Side-chain replacements in a nanobody against a VRR-NUC domain-containing protein

The site on the VRR-NUC domain-containing protein of Phascolarctobacterium faecium posed a problem of mixed chemistry. A binder had to accommodate a helix bearing basic side chains, a second helix rich in acidic ones, and a strand between them offering backbone hydrogen bonds. All structures and outcomes described here were computed, and none was measured.

Target sequence: MERTEKDVERYLCKRVKELGGKAYKFVSPGNAGVPDRVIIIPVQTDLGIGLTYFAEVKKPGELPRPLQKVVMRQMAHKGANVFTVATYEDVDDACEDMKKDRRDIEVAVRYAEKRGVL

Starting nanobody sequence: QVQLVESGGGLVQPGGSLRLSCAASGSDFSDNDMGWYRQAPGKQRELVAHIDDDGYTEYADSVKGRFTISRDNAKNTVYLQMNSLKPEDTAVYYCNESKWKKYKDGGLRYIRSISWGQGTQVTVSS

Co-folded model of the target and the binder:
């Protein structure tokens, strides 16, 4: 039995929770192409900051529509983290990216704190 | 390891023209999106023009009709032709590289590169 979009979505939510984060349904009425999940990942620093991602779950074999790619690029140019996933394997890749992003931020903040800039 | 080198800036009178170049090395240039940003003193860095790997372009409203972004994939170079320059166009201009990173089974993540060159100064003044 082929995995459904709902199966991939559930797996994404599970893997995000294992990272200590949470995935929420996100709705932006009137804004076609905006991803339908927002993900919050905690960052271990004294600053109380986190990482935020916008994610779209696609059916296996389904590619993002051209409008979705345009909107997501525009969001990214304003500083958003954006991705799509279509399989459990894509979700695992996305989670490795989120773990790396967290490590990089934690290292950068600790370095800045040691130098007295923060 | 991507290196981006901007050139072609200078001093020009209002109404004049300049052509900026950005040479990229150490990347698969033809697969990447390229953009020009500018930063005036005391202002935030802003996107000026963007060209994707398929050649589709976008421009800031303030430069539409005056600026043209183009690319030469054989030379790993992106250009910004700036016409009808105004004092408000005075800034340091930077190029930037972005791409869609592919996940294993067709998922995508958009990566806006944080690599910036030294920039090239454009000054529009009488």
């Amino acid at each position: 039995m082929e995995r459904t979009e709902k199966d991939v979505e559930r797996y994404l939510c599970k893997r995000v929770k294992e990272l200590g984060g949470k995935a929420y349904k996100f709705v932006s009425p009137g804004n076609a192409g905006v991803p339908d999940r927002v993900i919050i990942i905690p960052v271990q620093t004294d600053l109380g900051i986190g990482l935020t991602y916008f994610a779209e779950v696609k059916k296996p074999g389904e590619l993002p529509r051209p409008l979705q790619k345009v909107v997501m690029r525009q969001m990214a140019h304003k500083g958003a983290n954006v991705f799509t996933v279509a399989t459990y394997e894509d979700v695992d890749d996305a989670c490795e990216d989120m773990k790396k992003d967290r490590r990089d931020i934690e290292v950068a903040v600790r370095y800045a704190e040691k130098r007295g800039v923060l | 390891q991507v290196q981006l080198v901007e050139s072609g800036g200078g001093l020009v009178q209002p109404g004049g023209s300049l052509r900026l170049s950005c040479a990229a090395s150490g990347s698969d240039f033809s697969d990447n999106d390229m953009g020009w940003y500018r930063q005036a003193p005391g202002k935030q860095r802003e996107l000026v023009a963007h060209i994707d790997d398929d050649g589709y372009t976008e421009y800031a409203d303030s430069v539409k009709g005056r600026f043209t972004i183009s690319r030469d994939n054989a030379k790993n170079t992106v250009y910004l032709q700036m016409n009808s320059l105004k004092p408000e166009d005075t800034a340091v201009y930077y190029c930037n590289e972005s791409k869609w990173k592919k996940y294993k089974d067709g998922g995508l993540r958009y990566i806006r590169s944080i690599s910036w060159g030294q920039g090239t100064q454009v000054t529009v003044s009488s």

Residues were numbered sequentially along each chain, without an antibody numbering scheme. Each design was built from the best one so far, called the reference, and compared with it.

In the nanobody, His50 to Tyr in CDR2 with Asp105 to Lys in CDR3 was predicted to be tolerated, without net gain. Asp105 had hydrogen-bonded to target Thr87 but lay near the like charges of target Glu89 and Asp90, whereas Lys105 rested against Thr87 and Glu89. Tyr50 lost the histidine's hydrogen bond to target His77 and its contact with target Arg73. These losses may have offset the charge relief, and the starting nanobody remained the reference.

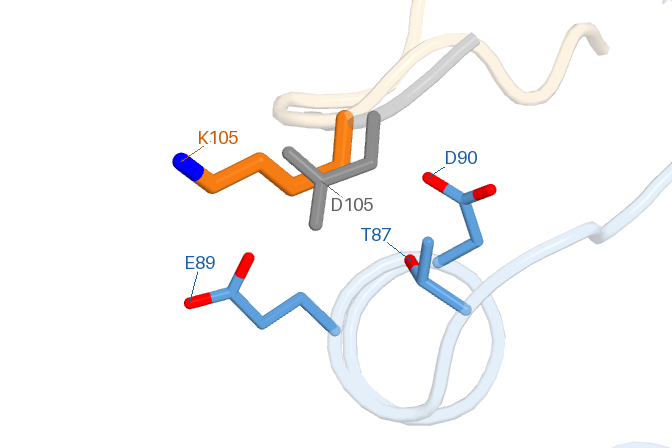
Asp105 to Lys, with the old side chain in gray, the new one in orange, and target Thr87, Glu89 and Asp90 in blue. In every panel, a dashed line is a polar contact in that particular model; some don't hold up in repeat predictions, and the text doesn't count them.

With Asp54 to Glu in CDR2 and Asp105 to Gly, the modelled interface improved. Neither residue at position 54 made a lasting target contact. Gly105 gave up target Thr87 but kept the backbone hydrogen bond to target Asp90, and the neighboring Gly106 added another. Glycine plausibly removed repulsion while letting the loop settle around Asp90, although this design did not separate the two replacements. Both were carried forward.

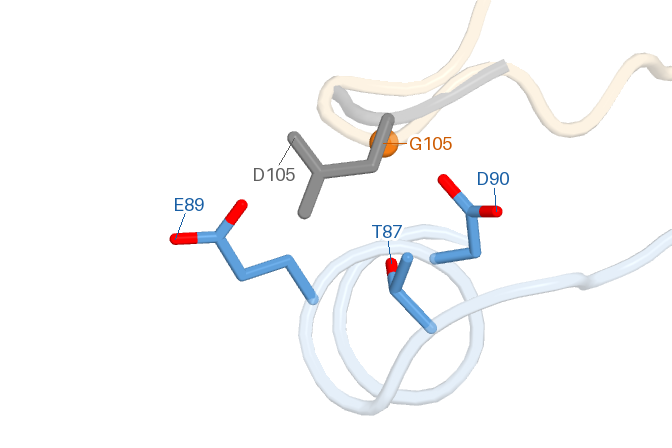
Asp105 to Gly, beside target Thr87, Glu89 and Asp90.

His50 to Thr, combined with Tyr110 to Glu in CDR3, was predicted to weaken binding greatly. Tyr110 had lain against target Arg73 and Ala76. Glutamate kept the backbone hydrogen bond to target Val82 but lost Arg73, while Thr50 lost both Arg73 and the hydrogen bond to target His77. New salt bridges elsewhere apparently could not compensate. Neither replacement was kept.

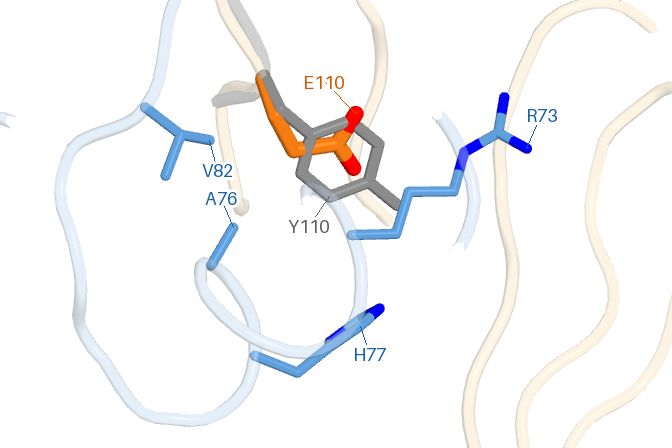
Tyr110 to Glu, with target Arg73, Ala76, His77 and Val82.

Met34 to Tyr in CDR1 and Arg112 to Ile in CDR3 were together expected to enhance affinity. Position 34 had no persistent target contact before or after. Arg112 had touched only target His77, whereas Ile112 also reached target Ala76. A compact hydrophobic side chain may suit this part of the basic helix better than a positive one, though Tyr34 could have contributed indirectly. This design became the reference.

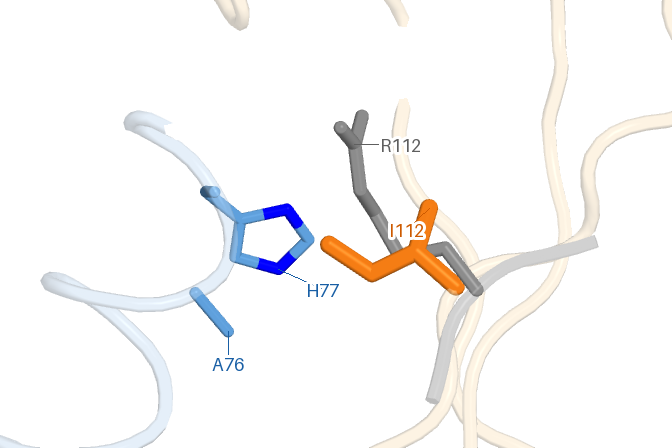
Arg112 to Ile, next to target Ala76 and His77.

With Asp52 to Val in CDR2 and Tyr110 to His, the modelled interface deteriorated sharply. Asp52 had only grazed target Arg73, while valine lay against both Arg73 and target Val70. His110 lacked the contact that tyrosine had by then gained with target His77, and the nanobody's Glu58 lost its salt bridge to Arg73. The smaller ring may have covered the helix less well, but either replacement could have been responsible. The reference was unchanged.

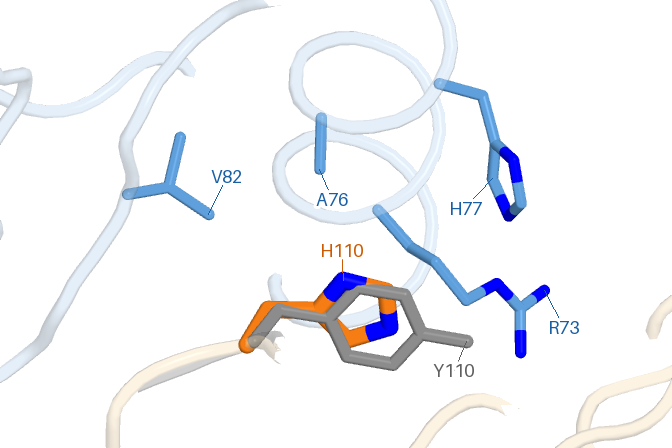
Tyr110 to His, with target Arg73, Ala76, His77 and Val82.

Trp100 to Glu and Lys104 to Arg, both in CDR3, were predicted to be highly damaging as a pair. Position 100 exchanged packing against target Lys69 for a salt bridge with target Arg73, while Arg104 preserved the lysine's bonds to target Asp93. The nanobody's Leu108 lost target Pro64 and a hydrogen bond to target Thr84. Removal of the large indole ring seemed the likelier cause, though it was not tested alone. Both replacements were dropped.

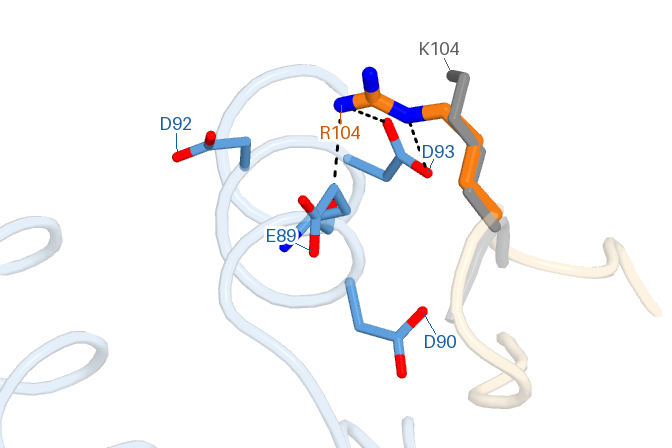
Lys104 to Arg, near target Glu89, Asp90, Asp92 and Asp93.

Asp52 to Ala was predicted to strengthen binding. Alanine, like aspartate, only brushed target Arg73, but the surrounding contacts shifted. Arg73 formed salt bridges with the nanobody's Asp33 and Glu54 in place of Glu58, and the nanobody's Tyr56 settled against target Val70. Removing a poorly engaged carboxylate without adding bulk may have let neighboring acids pair with the arginine. Ala52 entered the reference.

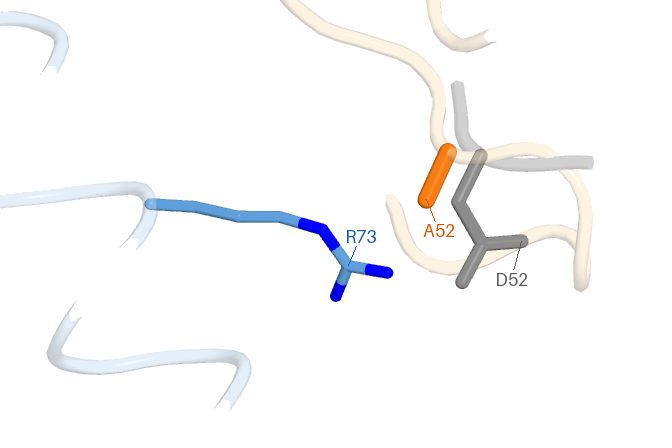
Asp52 to Ala, beside target Arg73.

Leu108 to Gln in CDR3 left predicted binding about the same. Glutamine lost the contact with target Pro64 but preserved the backbone hydrogen bonds to target Thr84, suggesting that the main chain mattered most here. The reference kept leucine.

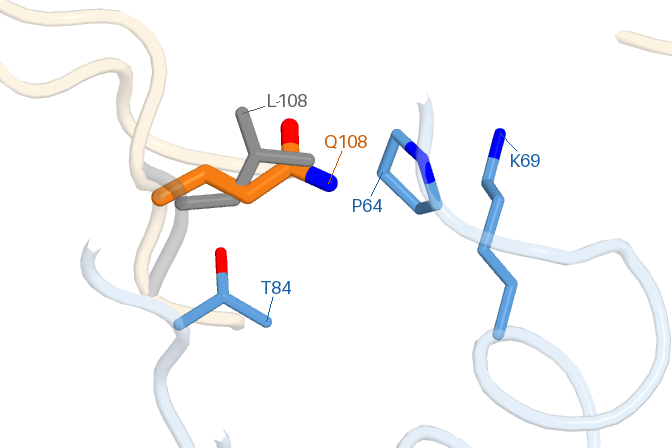
Leu108 to Gln, with target Pro64, Lys69 and Thr84.

Asp33 to Asn in CDR1 was predicted to impair binding severely. Aspartate had formed a salt bridge with target Arg73, and the new design could not be placed reliably on the target. Because asparagine is similar in size but neutral, the charge probably mattered. Asp33 was retained.

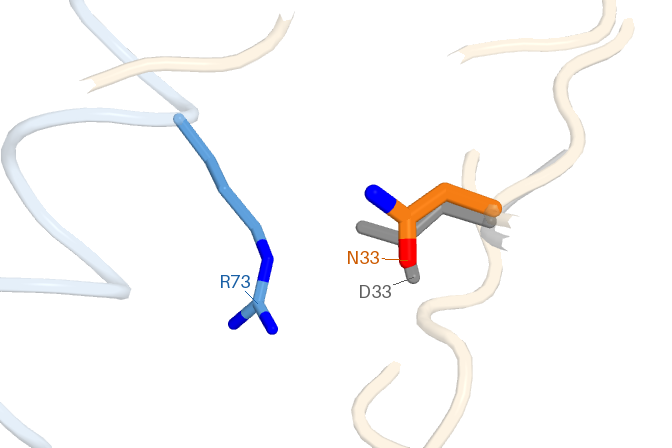
Asp33 to Asn, overlaid on the reference pose, with target Arg73.

Tyr103 to Lys in CDR3 was expected to reduce affinity greatly. The tyrosine had nestled among target Phe83, Asp90, Asp93, Ala94 and Asp97, hydrogen-bonding to the last. No dependable arrangement emerged with lysine. Despite the acidic surroundings, a flexible positive side chain was apparently no substitute for a broad ring with a hydroxyl group, and Tyr103 stayed.

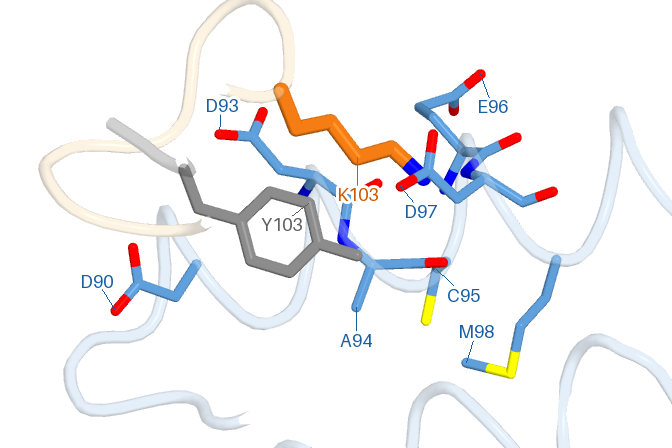
Tyr103 to Lys, overlaid on the reference pose, with target residues including Asp90, Asp93, Ala94 and Asp97.

The reversion of Glu54 to Asp was predicted to be neutral and was not adopted. The shorter side chain lost the salt bridge to target Arg73, a contact that therefore seemed dispensable. This also hinted that Gly105 had supplied the earlier joint gain, although the background had since changed.

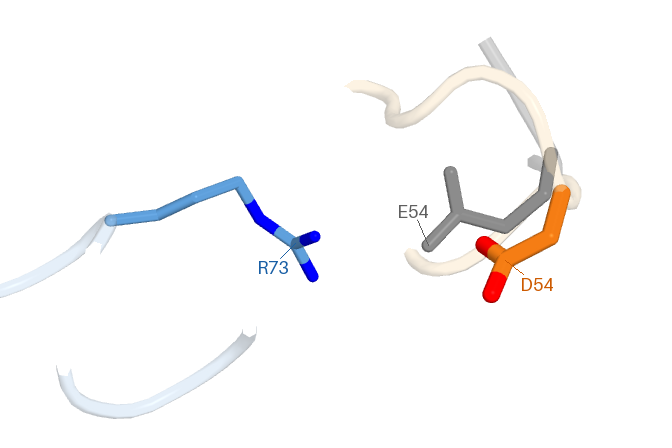
Glu54 to Asp, near target Arg73.

Glu58 to Asp in CDR2, together with Tyr110 to Thr, was predicted to weaken binding markedly. Asp58 kept the hydrogen bond to target Gln74 but no longer packed against it. Thr110 touched target Met72 and Ala76 but lost target Arg73. Either shortened side chain might have reduced coverage of the helix, and neither was kept.

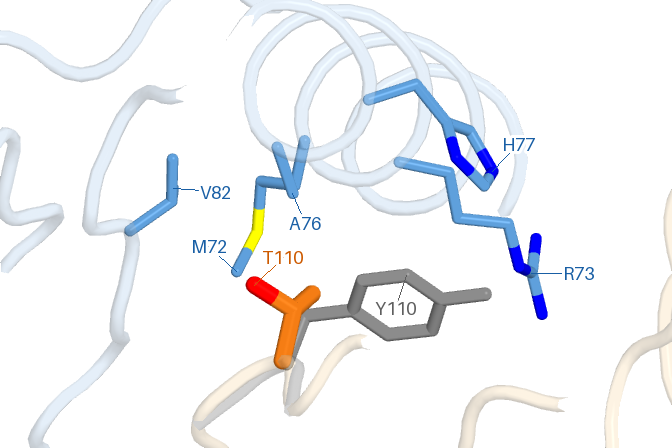
Tyr110 to Thr, with target Met72, Arg73, Ala76, His77 and Val82.

Glu54 to Gly was predicted to be tolerated, leaving the reference in place. The salt bridge to target Arg73 again disappeared at no evident cost, perhaps because the nanobody's Asp33 still paired with that arginine.

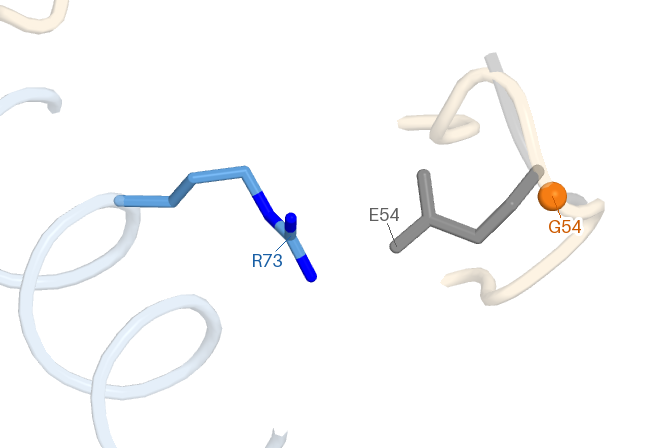
Glu54 to Gly, near target Arg73.

With Glu54 to Gln and Tyr110 to Met, the modelled interface deteriorated severely. Gln54 lost the salt bridge to target Arg73, while Met110 retained the tyrosine's contacts with target Arg73, Ala76 and Val82. The tolerance of position 54 pointed to methionine as the likelier cause, though the contacts did not explain why. The design was set aside.

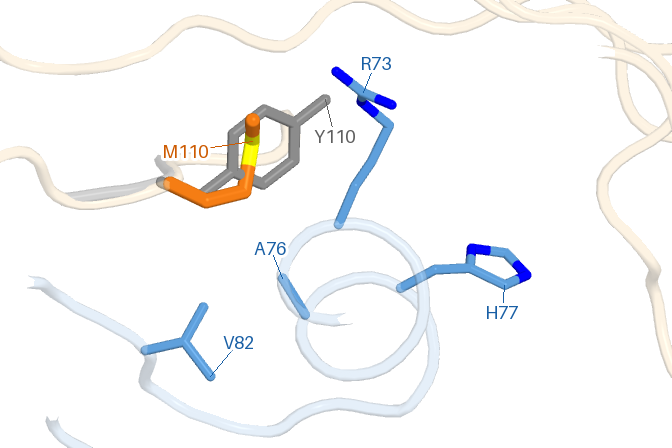
Tyr110 to Met, with target Arg73, Ala76, His77 and Val82.

Tyr110 to Glu, made alone, was predicted to be highly damaging and was not retained. Glutamate touched the same target residues, but the nanobody's His50 lost target His77 and its Glu54 lost the salt bridge to target Arg73. Given the designs carrying histidine, threonine and methionine here, the tyrosine ring probably supplied a fit that backbone pairing could not replace.

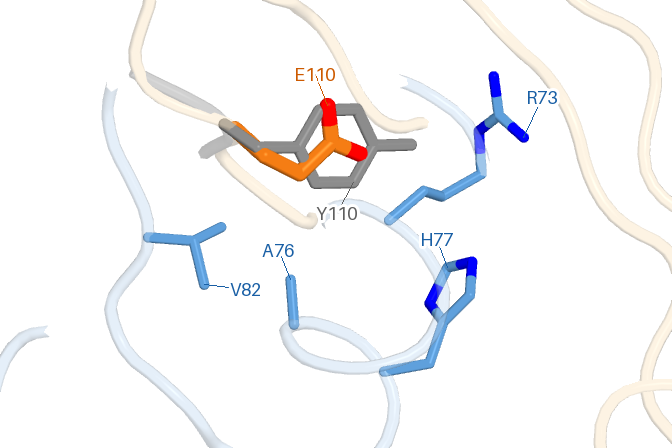
Tyr110 to Glu, beside target Arg73, Ala76, His77 and Val82.

The best design carried Met34 to Tyr, Asp52 to Ala, Asp54 to Glu, Asp105 to Gly and Arg112 to Ile. It was predicted to bind far better than the starting nanobody, with a confidently modelled interface.

Final sequence: QVQLVESGGGLVQPGGSLRLSCAASGSDFSDNDYGWYRQAPGKQRELVAHIADEGYTEYADSVKGRFTISRDNAKNTVYLQMNSLKPEDTAVYYCNESKWKKYKGGGLRYIISISWGQGTQVTVSS

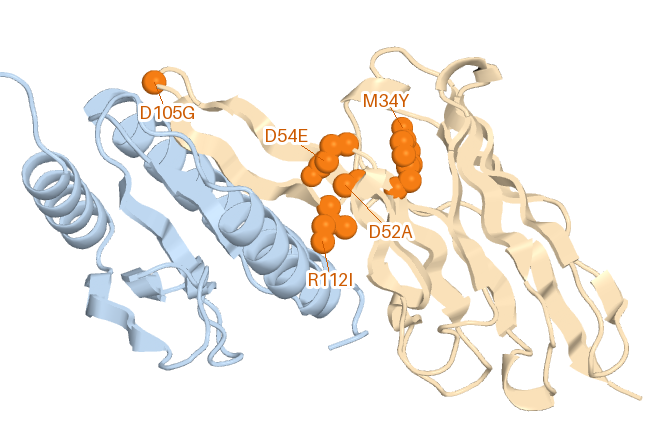
The final complex, with the target in pale blue, the nanobody in pale orange and the replaced side chains as orange spheres.

Overall, the predictions favored a binder with tyrosine at 103 against the target's acidic helix, tyrosine at 110 against its basic helix, and aspartate at 33 paired with target Arg73. Backbone bonds from binder positions 108 and 110 held the target strand. Also favored were a small neutral residue at 52 and, on the evidence of paired replacements, tryptophan at 100, glycine at 105 and a hydrophobic residue at 112. Positions 54 and 108 accepted the alternatives tried singly. The predictions argued against neutralizing Asp33 or trading the interface's aromatic rings for charged side chains, even where the charge looked complementary.